Q: An aspartate sits at the end of a helix on this target, between helical glutamates and a loop bearing a leucine. The protein is an RNA-binding S4 domain-containing protein from Actinomycetes, possibly just one domain of it, and the binder is a nanobody.

Target: MYDVTIRDDSIRLGQFLKLANLIESGAEAKEVIADGLVTVNGEVEIRRGRQLTLGDVVEVGGMSVRVAREEV

Starting nanobody: QVQLQESGGGLVQPGGSLRLSCAASGRSISDYHASWFRQAPGKEREFVATAAARRGFTFYADSVQGRFTVSRDNAKNTVYLQMNSLKPEDTAVYYCAIREVYSGRGSPYYWGQGTQVTVSS

The predicted pose of the binder on its target:
Amino acid sequence: MYDVTIRDDSIRLGQFLKLANLIESGAEAKEVIADGLVTVNGEVEIRRGRQLTLGDVVEVGGMSVRVAREEV
Amino acid sequence: QVQLQESGGGLVQPGGSLRLSCAASGRSISDYHASWFRQAPGKEREFVATAAARRGFTFYADSVQGRFTVSRDNAKNTVYLQMNSLKPEDTAVYYCAIREVYSGRGSPYYWGQGTQVTVSS
Repeated sequence: MYDVTIRDDSIRLGQFLKLANLIESGAEAKEVIADGLVTVNGEVEIRRGRQLTLGDVVEVGGMSVRVAREEV
Repeated sequence: QVQLQESGGGLVQPGGSLRLSCAASGRSISDYHASWFRQAPGKEREFVATAAARRGFTFYADSVQGRFTVSRDNAKNTVYLQMNSLKPEDTAVYYCAIREVYSGRGSPYYWGQGTQVTVSS
């Protein structure tokens, strides 16, 4: 499992999947989320606009990443 | 009730290929996302690949991208993992796992017993 840094305190799920390279496009994100292939903190999430915050763990098809923020 | 049986593991030289099969019984895999995981001695089980139930989506761990191909044959109720360009680091017990397509709550994985893959010269 890897950390993926975001610039703000939160990010929408669909944007995060693209940022983390877990999907290739917004259209793919929409379908993958709707099919229940994405979990947030172990629970299936079907809303691509779900707000993610620091420490949330996102899984797509078995690949897991954690939302983090770089302290600078 | 679903049962999964993996096969096709074995000993292979570096650079070689193996094809793993996972035969399902008890239920059709048409409504299940199918995945391969692996566990090397002393390490945690790790994700390898997923063949989604719908739309032909596939997902791969970075460590196997471009070398492994996951596929499914719903008519034969079977999931496959084609492993090419095998490395010693791929040595592990490989597990087939399936999870029901979303139905309102998270669904558990159903696991097979595993098949040993050993890559050694």

How do they meet?

A: The structures and binding effects here all come from computation, not measurement. Numbering runs sequentially along each chain, without an antibody scheme. That aspartate is the target's D35. The nanobody's H33 hydrogen-bonds to its backbone, while R55 forms salt bridges with D35 and the target's E31. The nanobody's F47, F57 and F59 cover a stretch including the target's V32, L37 and M63, and its Y102 rests against the target's V44.

Q: What does R105S, in CDR3, do?

A: The modelled interaction stays about the same. Neither arginine nor serine holds a steady contact with the target, so the charge seems dispensable here. The starting design stays.

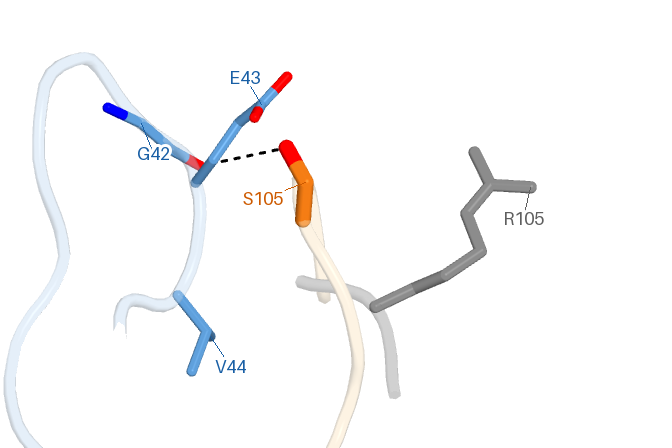
R105S near the target's G42, E43 and V44, with the old binder laid onto the new pose; old side chains are gray, new ones orange and target residues blue. Each close-up shows one of several predicted models, with close polar atoms joined by dashes; only those that persist from model to model count as bonds in the text.

Q: And S35K/R54V, in CDR1 and CDR2?

A: This mutant weakens the modelled interaction and is dropped. Originally the nanobody's S35 grazes the target's G61, and R54 grazes D35. The mutant cannot be placed reliably, so crowding by lysine or the loss of a charge near D35 are only guesses.

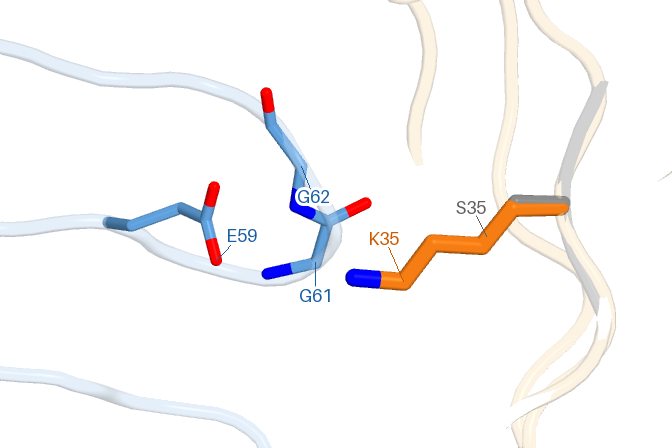
S35K by the target's E59, G61 and G62, with the mutant laid onto the earlier pose.

Q: What about F57Y/Y102N, in CDR2 and CDR3?

A: There is little change in the modelled interaction, and the starting design stays. Tyrosine keeps the phenylalanine's contacts with the target's E28, E31 and V32, and adds a hydrogen bond to E31. Asparagine only brushes the target's G36 and V44, where Y102 lay against both and I46. A gain and a loss may cancel, or neither may matter much.

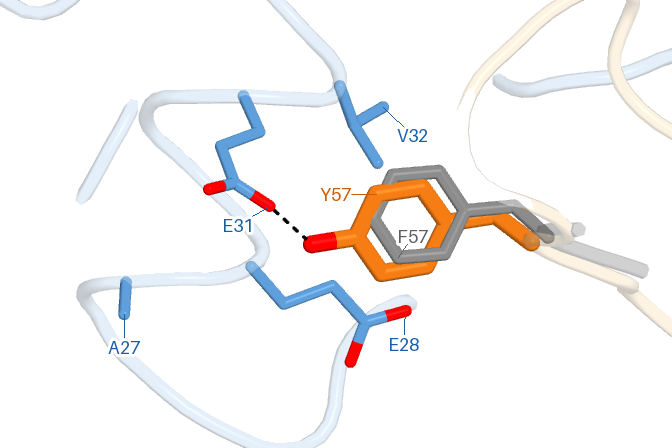
F57Y with the target's A27, E28, E31 and V32.

Q: How does T50M, in CDR2, fare?

A: The modelled interaction gets weaker, so threonine stays. T50 sits against the target's G61 and hydrogen-bonds to its backbone. Methionine is longer and has no hydroxyl, which probably suits this close approach poorly, though the mutant's pose is too uncertain to tell.

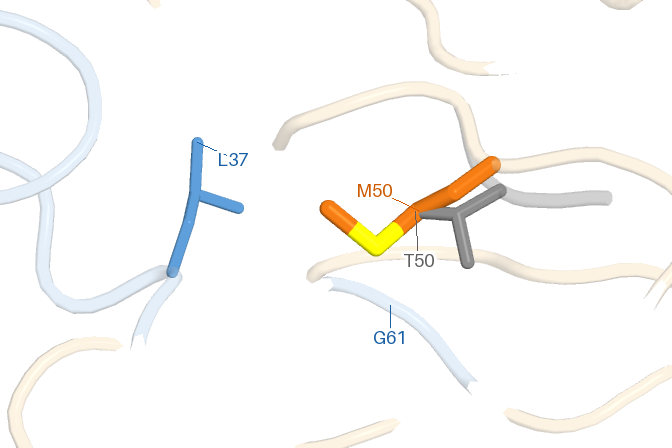
T50M with the target's L37 and G61.

Q: What happens with G106N, in CDR3?

A: It leaves the modelled interaction much as it is. Asparagine rests against the target's V44, which glycine scarcely reaches, but the extra contact brings no evident benefit and is not kept.

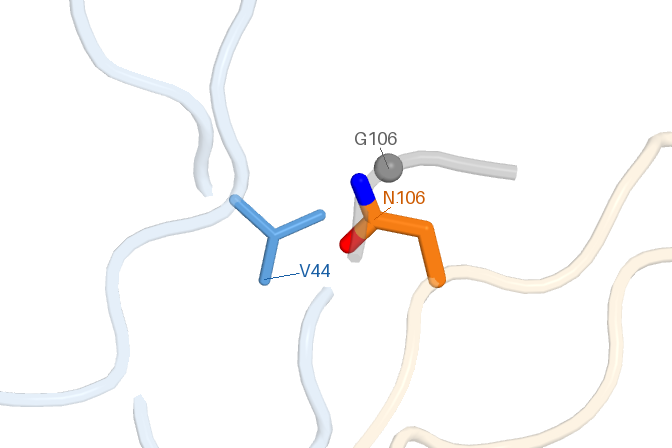
G106N with the target's V44.

Q: And S35P/T50I?

A: A weaker modelled interaction results, with no dependable pose, and the pair is dropped. Both original residues face the target's G61. Isoleucine cannot make the threonine's hydrogen bond, and proline may distort the nanobody's strand; either could be responsible.

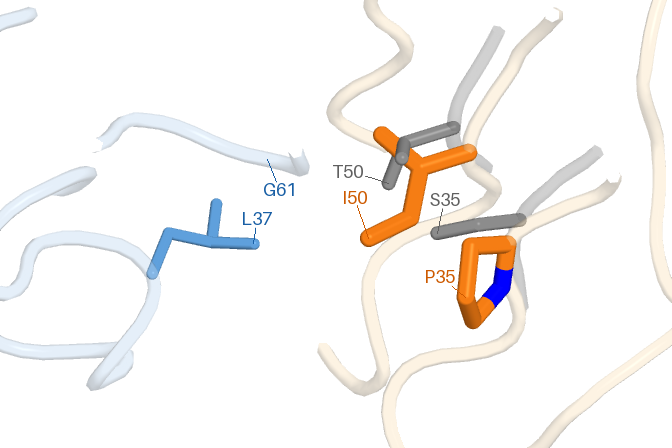
S35P/T50I with the target's L37 and G61.

Q: What does F57R do in CDR2?

A: The modelled interaction gets stronger, making this the best design so far. Phenylalanine merely lay against the target's E28 and E31, whereas arginine forms salt bridges with both and still contacts V32. A long, positive side chain plausibly suits a helix face mixing acids with a nonpolar residue. Meanwhile the nanobody's R54 and R55 settle against D35, though R55 loses its bridge to E31 and Y102 leaves the target's I46.

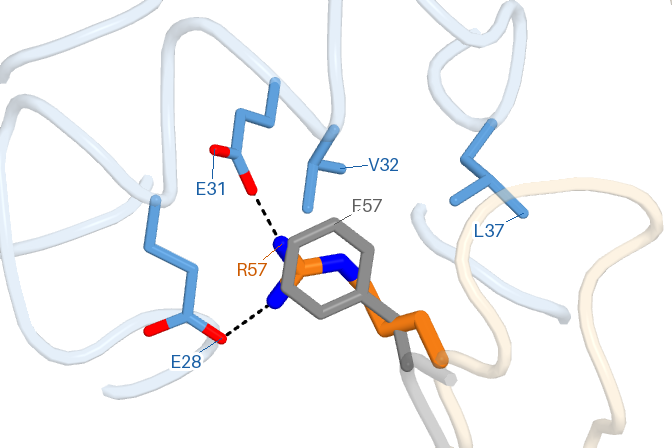
F57R with the target's E28, E31, V32 and L37.

Q: With F57R in place, what about V101I/R105S in CDR3?

A: Together they strengthen the modelled interaction, and both carry forward. Isoleucine adds a faint touch on the target's V44 to those on D35 and G36, while serine keeps a faint touch on E43 and loses G42. Elsewhere the nanobody's H33 gains contact with the target's G36, and R99 with T39, so the loop may sit differently. R105S was neutral in the starting design, but V101I never appears alone, so the credit stays with the pair.

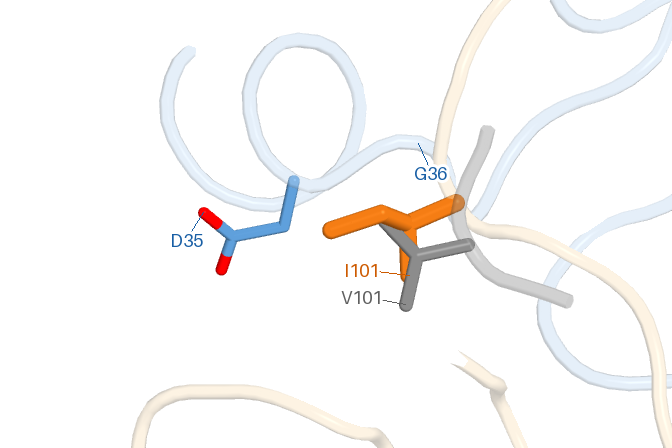
V101I with the target's D35 and G36.

Q: And Y109D, further along CDR3?

A: The modelled interaction grows stronger, and this becomes the best design so far. Tyrosine lay against the target's E59 and hydrogen-bonded to it; aspartate has no steady contact. However, the nanobody's G104 and G106 now form backbone-to-backbone hydrogen bonds with the target's V44 and G42, respectively, and R57 adds contact with E28. The new H33 and R99 contacts disappear. Removing the ring may let CDR3 settle along the target's backbone.

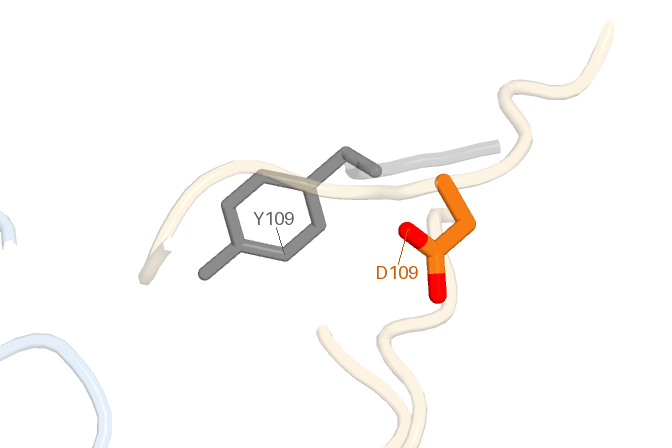
Y109D with the old binder laid onto the new pose, and no target residue close enough to draw.

Q: What comes of F59L/G106N, in CDR2 and CDR3?

A: The modelled interaction gets much weaker, and the pair is dropped. The nanobody's F59 spans the target's L37, V60 and G61; leucine reaches only V60, and F47 loses the target's M63. Asparagine keeps the backbone bond to G42, contacts T39 and hydrogen-bonds to the target's E59. Lost nonpolar contact could explain the drop, but CDR3 has shifted since G106N proved neutral, so either substitution may contribute.

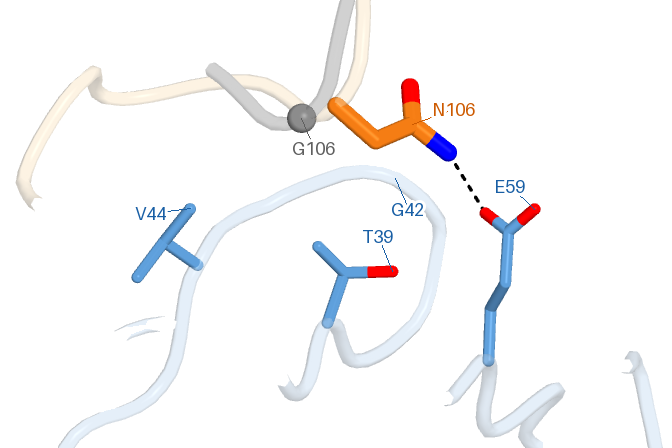
G106N with the target's T39, G42, V44 and E59.

Q: What about reversing a charge with R57E?

A: That weakens the modelled interaction, so arginine stays. The salt bridges to the target's E28 and E31 vanish, and the glutamate lies against L37, close to the like-charged D35. The nanobody's R54 also leaves D35 as Y102 moves in. With phenylalanine, tyrosine and arginine for comparison, this suggests that positive charge matters here.

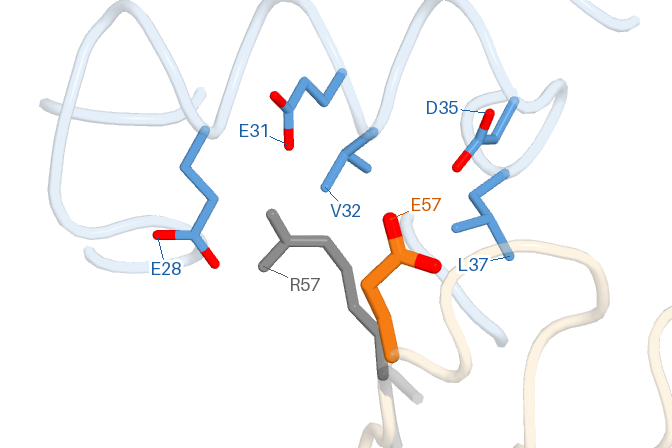
R57E with the target's E28, E31, V32, D35 and L37.

Q: And its CDR2 neighbor, with R55T?

A: Again the modelled interaction is weaker, and the substitution is dropped. In the best design so far, R55 bridges to both E31 and D35 on the target. Threonine still touches them but cannot pair with their charges, the likely cost, and the nanobody's R54 loses D35 too.

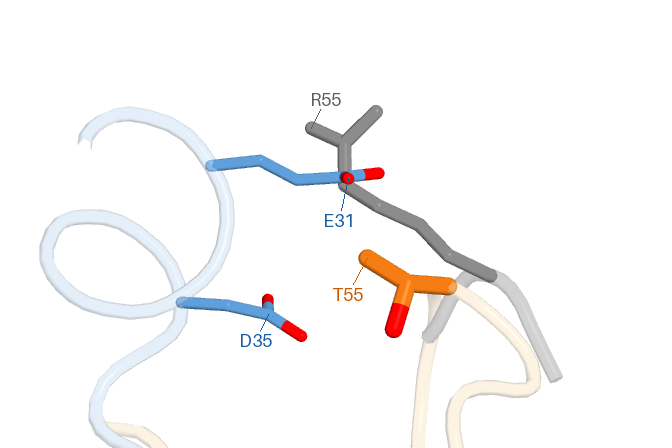
R55T with the target's E31 and D35.

Q: How does G106W fare in CDR3?

A: The modelled interaction weakens, so glycine stays. Tryptophan contacts the target's T39 and hydrogen-bonds to the target's E59, but the backbone bond to G42 is gone. The bulky ring probably pushes the loop out of position.

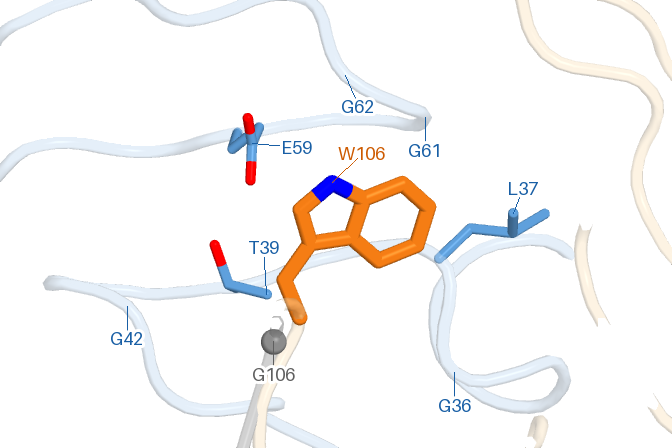
G106W with the target's G36, L37, T39, G42, E59, G61 and G62.

Q: What does S103A do in the same loop?

A: It makes no real difference to the modelled interaction and is not kept. Serine and alanine both just skim the target's V44, so the hydroxyl appears unnecessary.

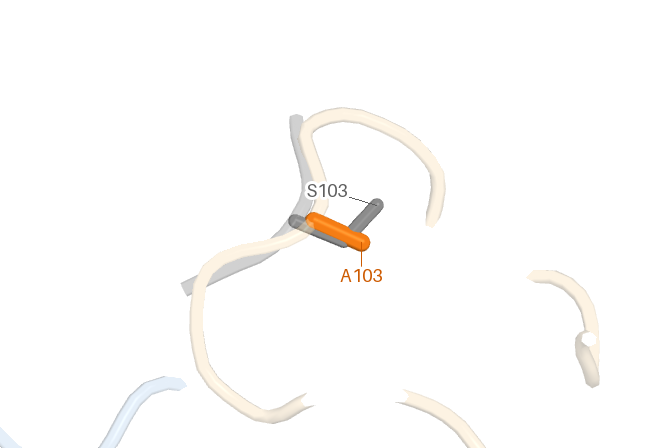
S103A, with no target residue close enough to draw.

Q: And F59V, in CDR2?

A: The modelled interaction holds about level, and phenylalanine stays. Valine gives up the target's L37 and V60, keeps G61 and gains M63. The nanobody's R57 picks up L37, perhaps compensating, while R55 loses its bridge to E31. An aromatic ring is apparently not essential, which cautions against blaming the F59L/G106N result on smaller size alone.

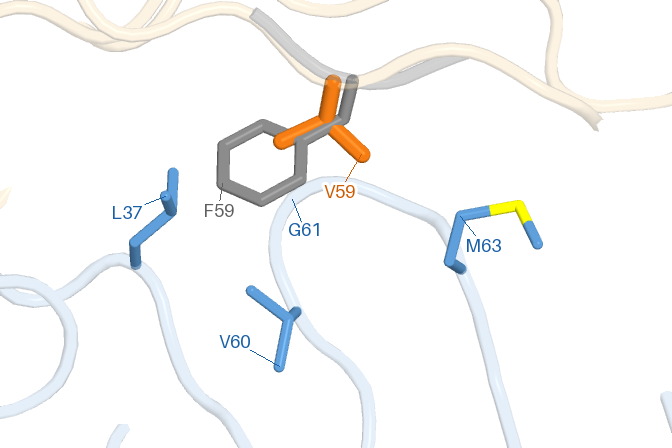
F59V with the target's L37, V60, G61 and M63.

Q: What about S103I, in CDR3?

A: With isoleucine the modelled interaction gets weaker, so serine stays. The faint contact with the target's V44 disappears, and the nanobody's Y102 gains D35. These contacts explain little, but since alanine is tolerated, a bulky branched side chain may disturb the loop.

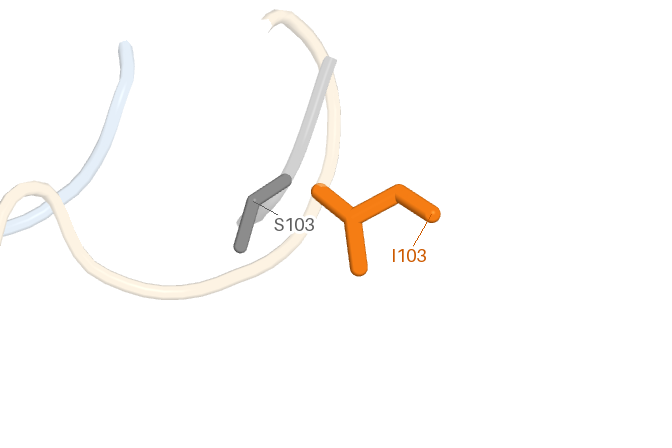
S103I, with no target residue near enough to show.

Q: And R54N/F59E, both in CDR2?

A: The modelled interaction becomes far weaker, and the pair is dropped. Asparagine still contacts the target's D35, as arginine did. Glutamate keeps only G61, losing L37 and V60. The nanobody also loses F47's contact with M63, T50's hydrogen bond to G61 and R55's bridge to E31. An acid on a nonpolar patch is a plausible cause, but removing a positive charge beside D35 may count too.

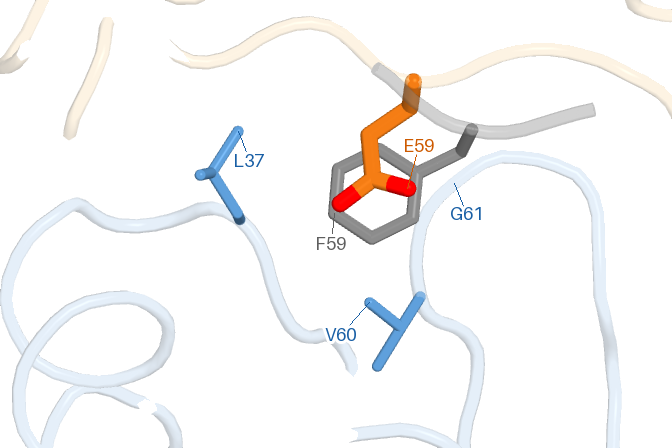
F59E with the target's L37, V60 and G61.

Q: Which design comes out best overall?

A: The one carrying F57R/V101I/R105S/Y109D. Its modelled interaction is far stronger than the starting design's, although the predicted interface is only moderately certain.

Final nanobody: QVQLQESGGGLVQPGGSLRLSCAASGRSISDYHASWFRQAPGKEREFVATAAARRGRTFYADSVQGRFTVSRDNAKNTVYLQMNSLKPEDTAVYYCAIREIYSGSGSPDYWGQGTQVTVSS

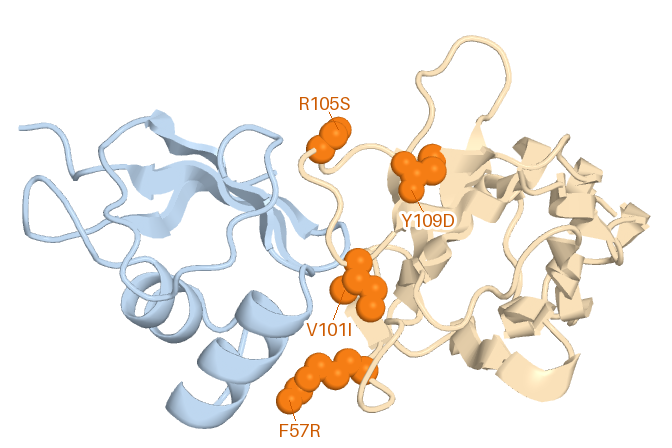
The final complex, with the target pale blue, the nanobody pale orange and side chains that differ from the start as orange spheres.

Q: What does this target want from a binder?

A: The predictions favor positive charge against its acidic helix: arginines at nanobody positions 55 and 57, pairing with the target's E28, E31 and D35. Next to that, they favor nonpolar cover for the target's L37, V60 and M63, supplied by the nanobody's F47, A52 and F59, with valine tolerated at 59. The nanobody's T50 and H33 provide hydrogen bonds to the backbone at the target's G61 and D35.

In CDR3 they favor a loop able to pair its backbone with the target's G42 and V44, with glycines at 104 and 106, a small residue at 103, and aspartate over tyrosine at 109. They disfavor an acid at 57, losing the charge at 55, and bulk at 50, 103 or 106. An acid at 59 and changes at 35 or 54 also look risky, though these appear only in combinations.